Student: A serine at the start of a helix stands out among the greasy side chains of this site on the Bacillales anti-sigma factor antagonist.

The target sequence is: MKVMRFNMDFQENNKEYVFFLSGELDLSVAPQLRLALEPIVNKTDKPMIINLKDLTYIDSTGIGIIISVLKLRREIKSSFVVREVPESIKRLFDLTGISGFLCDGTENPV

The starting minibinder, 68 residues long, is: SEMERIVEEGLDGEDLRRFYRESRAAYRRALERAFPGEAGEAARRRLMREFLEIFLEIARLNARRRRQ

This is the structural model for those sequences.
Amino acid sequence: MKVMRFNMDFQENNKEYVFFLSGELDLSVAPQLRLALEPIVNKTDKPMIINLKDLTYIDSTGIGIIISVLKLRREIKSSFVVREVPESIKRLFDLTGISGFLCDGTENPV
Amino acid sequence: SEMERIVEEGLDGEDLRRFYRESRAAYRRALERAFPGEAGEAARRRLMREFLEIFLEIARLNARRRRQ
């Protein structure tokens, strides 16, 4: 029985755009996340952060969204970082080979 | 399908290939639930192609790492 719901909280301050994701990120909630990212992903004035501290599950759909953001942010030369990655999700990032691209994007070229 | 085979051949290592196959099967089931029947087939086909593009990009990123 699934006890965790996907939730997303967006916060902006003078330093960063931050999306806090919690619960399970999969196909059923992917449109919600894409819509929330859309107005922010092209902004070049501050780093964009996705914080995964409370995310308990991610599938290939969620990984695809992260890859999409990574590509766009690199094309516009703007920082994108993923923070506080739980161990199980880090293993997936390591397995797919994207871990090194998700650190400080301005300092970790592909 | 041909694209499914091409994607799998581009992935490096059995662990990643297994993750791809398992993800593909799970995603197909989720699409069948979300877009059932003949009326949903066009959406399922389009979204499955987008899914496969994710793993093609993973393969490309992995190929770049080998360049070092």
């Amino acid at each position: 029985m699934k006890v965790m719901r996907f939730n997303m909280d967006f916060q902006e301050n003078n330093k960063e755009y931050v999306f806090f994701l919690s619960g399970e990120l999969d196909l059923s909630v992917a449109p919600q996340l894409r819509l929330a990212l859309e107005p922010i992903v092209n902004k070049t004035d501050k780093p964009m952060i996705i914080n995964l501290k409370d995310l308990t599950y991610i599938d290939s759909t969620g990984i695809g969204i992260i890859i999409s953001v990574l590509k766009l942010r690199r094309e516009i030369k703007s920082s994108f970082v993923v923070r506080e990655v739980p161990e199980s999700i880090k293993r997936l990032f390591d397995l797919t080979g994207i871990s090194g691209f998700l650190c400080d994007g301005t300092e970790n070229p592909v | 399908s041909e694209m499914e085979r091409i994607v799998e051949e581009g992935l490096d290592g059995e662990d990643l290939r297994r993750f791809y196959r398992e993800s593909r099967a799970a995603y197909r089931r989720a699409l069948e639930r979300a877009f059932p029947g003949e009326a949903g087939e066009a959406a399922r086909r389009r979204l499955m192609r987008e899914f496969l593009e994710i793993f093609l990009e993973i393969a490309r990123l992995n190929a770049r790492r080998r360049r070092q």

How do they meet?

Tutor: That serine is target S60, and binder F51 and F55 rest against it. Binder helix 2 sets F19 against target I63, L92, L95 and T96, while helix 3 runs past target G64, I67 and F101. The structures are computed, and every effect on binding described here comes from calculation rather than experiment.

Student: What happens in the first trial, with F55N and I58W?

Tutor: The predicted effect is strongly negative. On helix 3, F55 originally touches target S60, and I58 meets target I67 and T96. The variant cannot be placed reliably, so its contacts are unknown. Asparagine offers less nonpolar surface and tryptophan may be too bulky, but neither is tested alone.

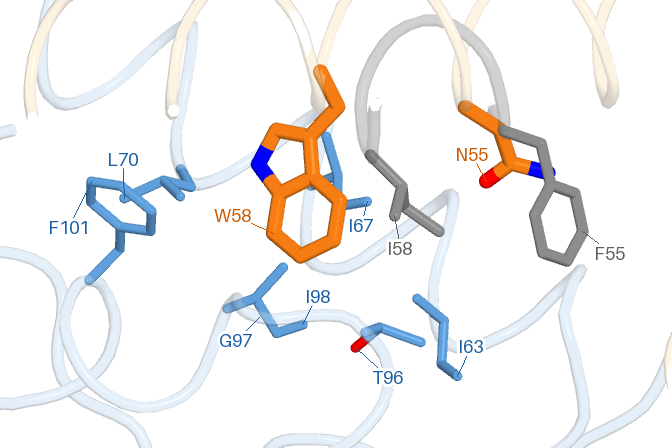
I58W and F55N are overlaid on the earlier pose near target I67 and T96, with old side chains gray, new ones orange and target residues blue. Each close-up shows one of several predicted models, with close polar atoms joined by dashes; some don't hold up in repeat predictions, and the text doesn't count them.

Student: What about S23Y, A30I and I58H?

Tutor: They have a large negative predicted effect relative to the start. On helix 2, S23 and A30 only graze target S60 and L27, respectively. Both grow, while I58 turns polar, and no dependable arrangement emerges. Crowding or lost hydrophobic packing could be responsible.

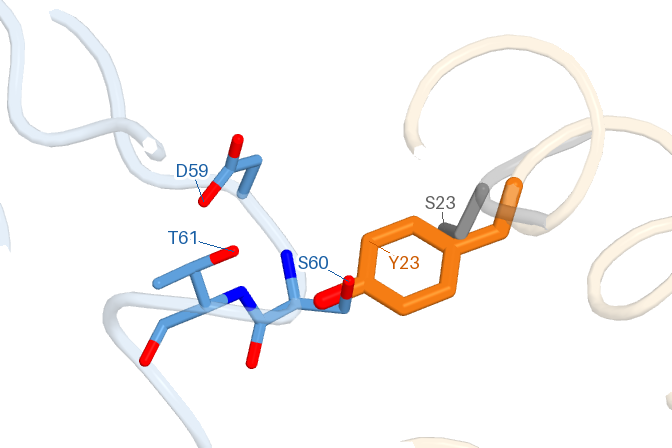
S23Y is superimposed on the earlier pose beside target D59, S60 and T61.

Student: And L16K, F19S and Y27A?

Tutor: The predicted effect is sharply negative. In the start, L16 joins F19 against target L95 and T96, and Y27 leans on target L27. The mutations strip much of this greasy face from helix 2, which may be why the variant has no convincing placement.

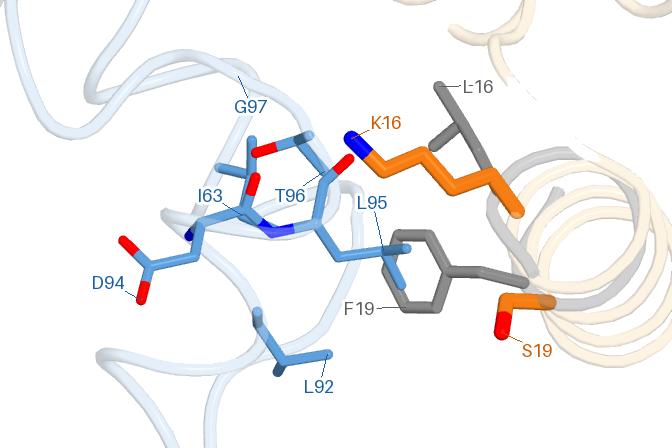
F19S and L16K are laid onto the earlier pose near target I63, L92, L95 and T96.

Student: How do L31M, F51T and L61Y fare?

Tutor: Their predicted effect is negative, so the start remains the running best. There, L31 on helix 2 meets target L27, while F51 and L61 on helix 3 meet target S60 and F101. The variant's position is too uncertain to show which change matters.

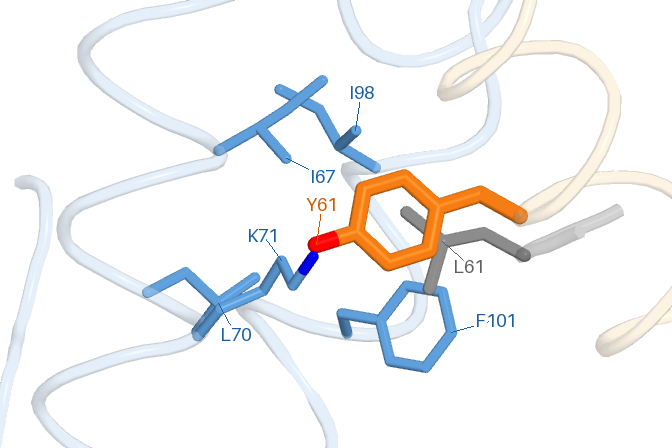
L61Y appears with target I67, L70 and F101.

Student: What do L31K, A34R and R64E do?

Tutor: Their predicted effect is strongly positive, and all three enter the running best. Binder A34 and R64 have no steady partners, whereas the new R34 reaches target S28 and E64, on helix 3, lies against target F101. K31 only brushes target L27, and binder L16 loses target T96. The added contacts may outweigh those losses, and glutamate may suit nearby target R74 better than arginine does, but the credit belongs to the set.

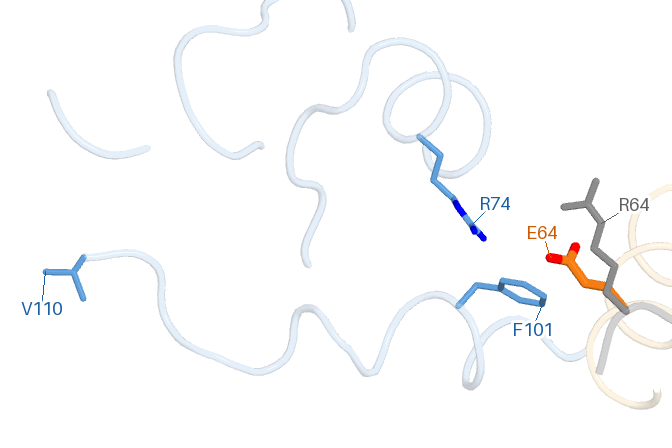
R64E is shown with target R74, F101 and V110.

Student: From there, what about F51W and I58Y?

Tutor: A large negative effect is predicted. Bigger side chains replace F51 at target S60 and I58 at target I67 and T96, leaving no trustworthy pose. Tryptophan, histidine and tyrosine at binder position 58 all appear in much poorer variants. That suggests a space suited to a compact aliphatic group, although each comes with other mutations.

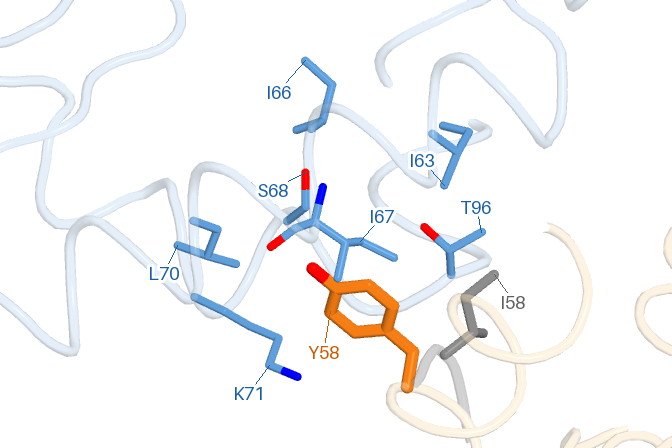
I58Y is overlaid on the earlier pose near target I63, I67 and T96.

Student: How does the trial of S23Q and I54T turn out?

Tutor: The predicted effect is large and positive, making this the running best. Where S23 hardly reaches target S60, Q23 presses against it and hydrogen bonds to both its side chain and backbone. Glutamine's extra length plausibly allows this. On helix 3, the smaller T54 keeps isoleucine's contact with target G64, and may contribute too.

Elsewhere, binder E50 gains a salt bridge to target R34, and binder R65 reaches target F101. Binder L16 trades target L95 for T96, while binder E57 loses its packing against target K71.

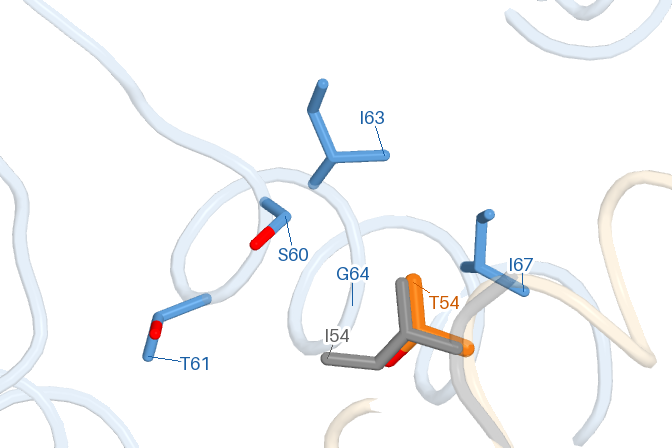
I54T is shown beside target S60, I63 and G64.

Student: What follows from D15Q, R34K and L61K?

Tutor: A strongly negative predicted effect. In the running best, L61 nestles against target I67, L70 and F101, binder D15 skims target L95, and binder R34 skims target L27, S28 and P31. None of the replacements holds a steady contact. The binder shifts, losing E50's salt bridge, L47's contact with target L27 and E57's with target I67. Putting a charge into leucine's hydrophobic seat is a likely contributor.

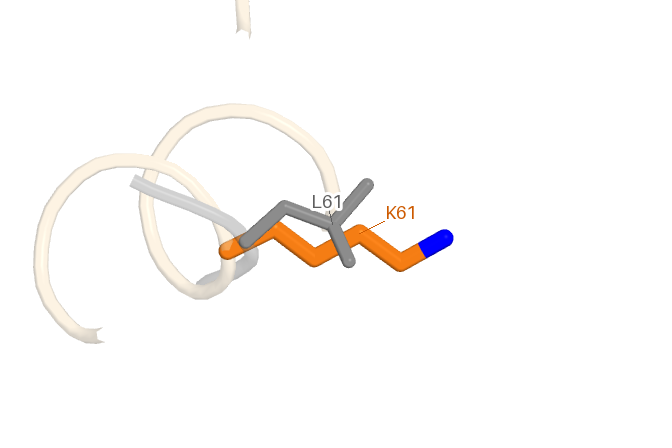
L61K is shown with the old binder laid onto the new pose and no target residue close enough to draw.

Student: And Y27V with E57D?

Tutor: Here the predicted effect is positive, and both are carried forward. V27 gives up tyrosine's contact with target L27 and just grazes target S60. On helix 3, D57 keeps the contact with target I67 and the salt bridge to target K71, and also packs against that lysine. Binder R34 settles against target L27, while binder F51 loosens from target S60. The shorter acid may fit more snugly, but its share cannot be separated from valine's.

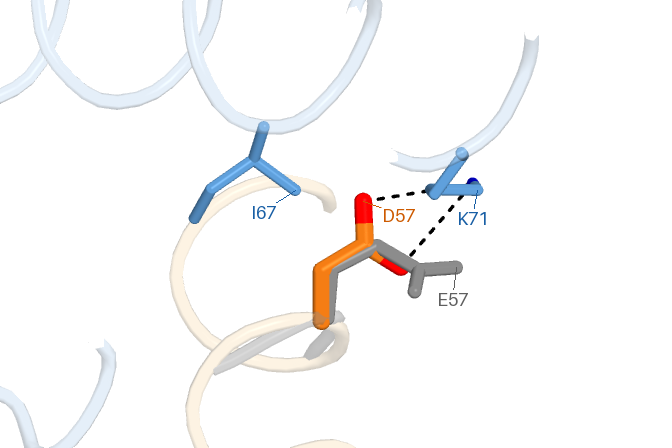
E57D appears with target I67 and K71.

Student: What about Q23F, R34I and N62I?

Tutor: The predicted effect is heavily negative. Phenylalanine cannot make Q23's hydrogen bonds to target S60, nor can isoleucine make N62's to the backbone of target T96. Binder R34, which lies against target L27 and S28, is also shortened. With no reliable pose, these remain possible explanations.

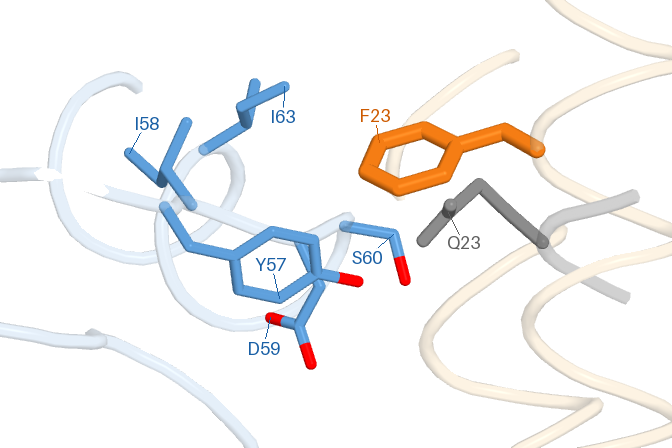
Q23F is shown near target D59, S60 and I63.

Student: How do E50W, T54Q and R65Y compare with the running best?

Tutor: Their predicted effect is very negative. W50 only brushes target R34, where glutamate forms a salt bridge. Q54 scarcely meets target G64, and Y65 swaps arginine's packing at target G97 and F101 for a glancing touch on the latter. Binder D57 also loses target I67, and binder L61 loses target L70. Added bulk may keep helix 3 from lying close.

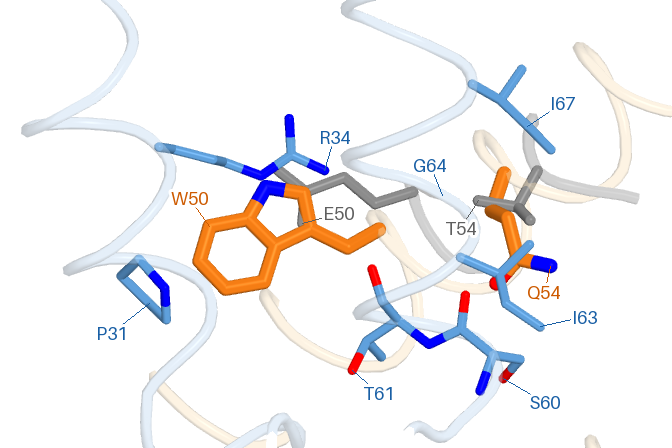
T54Q and E50W appear with target R34, S60 and G64.

Student: What happens with F19L, L47F and F51N?

Tutor: A large negative effect is predicted. L19 keeps target L92 and L95 but loses I63 and T96, while F47 touches target L27 as leucine does. N51 gains a hydrogen bond to target S60, and binder T54 bonds to that serine's backbone and meets target I63. However, Q23 loses its bond to the serine's side chain, and binder R34 loses target L27. New hydrogen bonds apparently need not repay lost contacts.

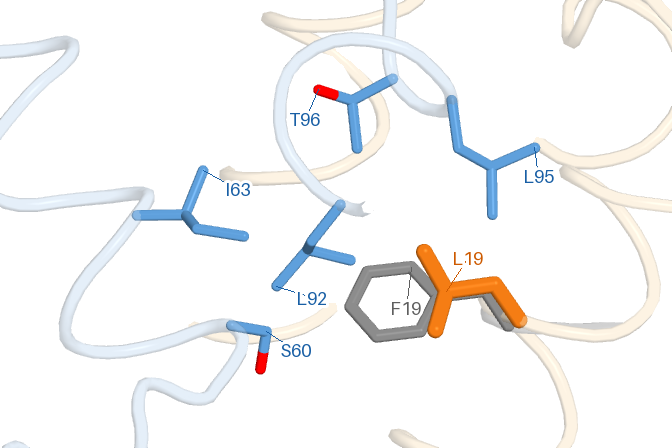
F19L is shown among target I63, L92, L95 and T96.

Student: And E50W paired with F55Q?

Tutor: The predicted effect is strongly negative, and the binder's placement is unresolved. The pair removes the charge facing target R34 and the aromatic ring against target S60. Either loss could matter.

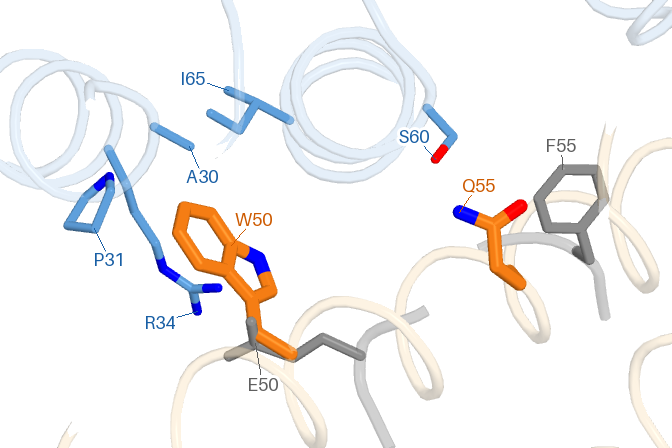
E50W and F55Q appear near target R34, S60 and I65.

Student: What about Q23N and R34H?

Tutor: This trial has a large negative predicted effect. Asparagine keeps the amide but may fall short of target S60, and histidine lacks arginine's reach toward target L27 and S28. No credible pose is available to check either idea.

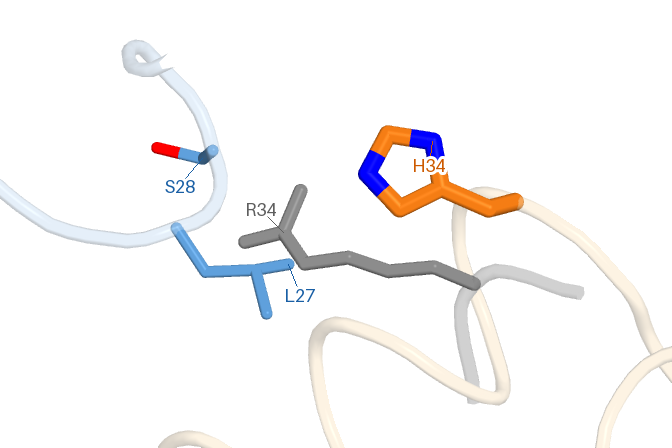
R34H is superimposed on the earlier pose beside target L27 and S28.

Student: And Q23Y with R34I?

Tutor: The predicted effect is again sharply negative. Y23 still lies against target D59 and S60, but trades the serine hydrogen bonds for one to the backbone of target I58. I34 keeps target L27 and loses S28. Binder F51 regains target S60, but F19, F55 and L61 lose target I63, S60 and I67, respectively, suggesting a wider disturbance of the fit.

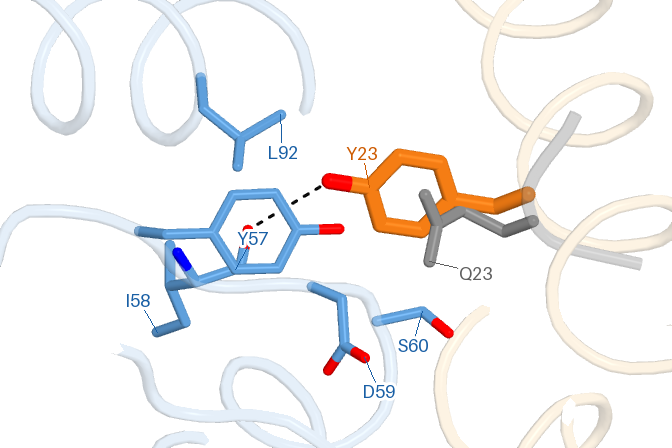
Q23Y is shown with target I58, D59 and S60.

Student: What do N62S and R65A do?

Tutor: The predicted effect is about neutral, so the running best stays. S62 loses the hydrogen bond to target T96 and only skims it and G97. A65 keeps target F101 but loses G97. Binder L16 gains target L95 and binder L61 gains target I98, which may compensate.

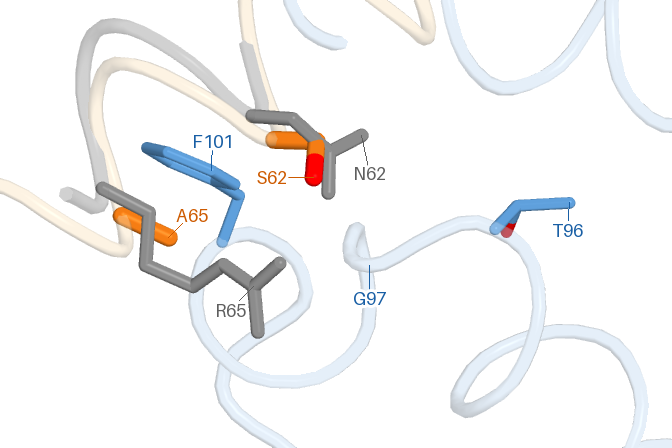
R65A and N62S appear beside target T96, G97 and F101.

Student: Which design ranks best overall?

Tutor: The one carrying L31K, A34R, R64E, S23Q, I54T, Y27V and E57D. Their combined predicted effect is strongly positive relative to the start. The interface is confidently modelled and includes a salt bridge from binder E64 to target R74.

Its sequence is: SEMERIVEEGLDGEDLRRFYREQRAAVRRAKERRFPGEAGEAARRRLMREFLETFLDIARLNAERRRQ

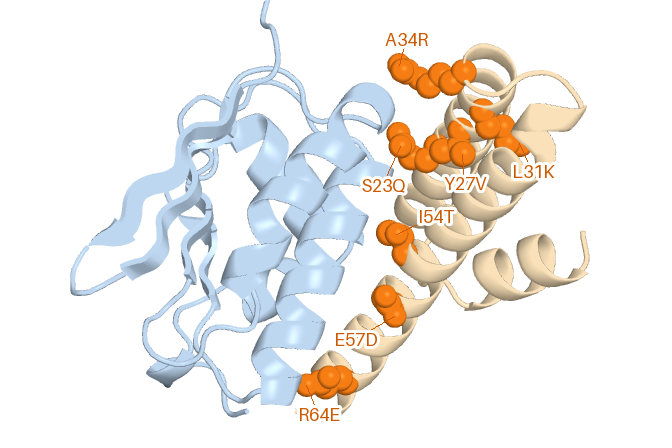
The whole final complex shows the target in pale blue and the binder in pale orange, with side chains that differ from the start as orange spheres.

Student: So what does this target want from a binder?

Tutor: The mutations come in groups, so each preference is an inference. The predictions favor a hydrophobic core: binder F19 across target I63, L92, L95 and T96, F55 against target S60, and aliphatic I58 and L61 around target I67. They also favor a glutamine at binder position 23 to hydrogen bond with target S60, a compact residue at 54 opposite target G64, and an arginine at 34 reaching target L27 and S28. Acids at binder positions 50, 57 and 64 complement target R34, K71 and R74.

Binder positions 62 and 65 appear to tolerate smaller side chains. The predictions disfavor rings at binder positions 23 and 58, smaller residues at 19, polar amides at 55, tryptophan at 50 and a positive charge at 61.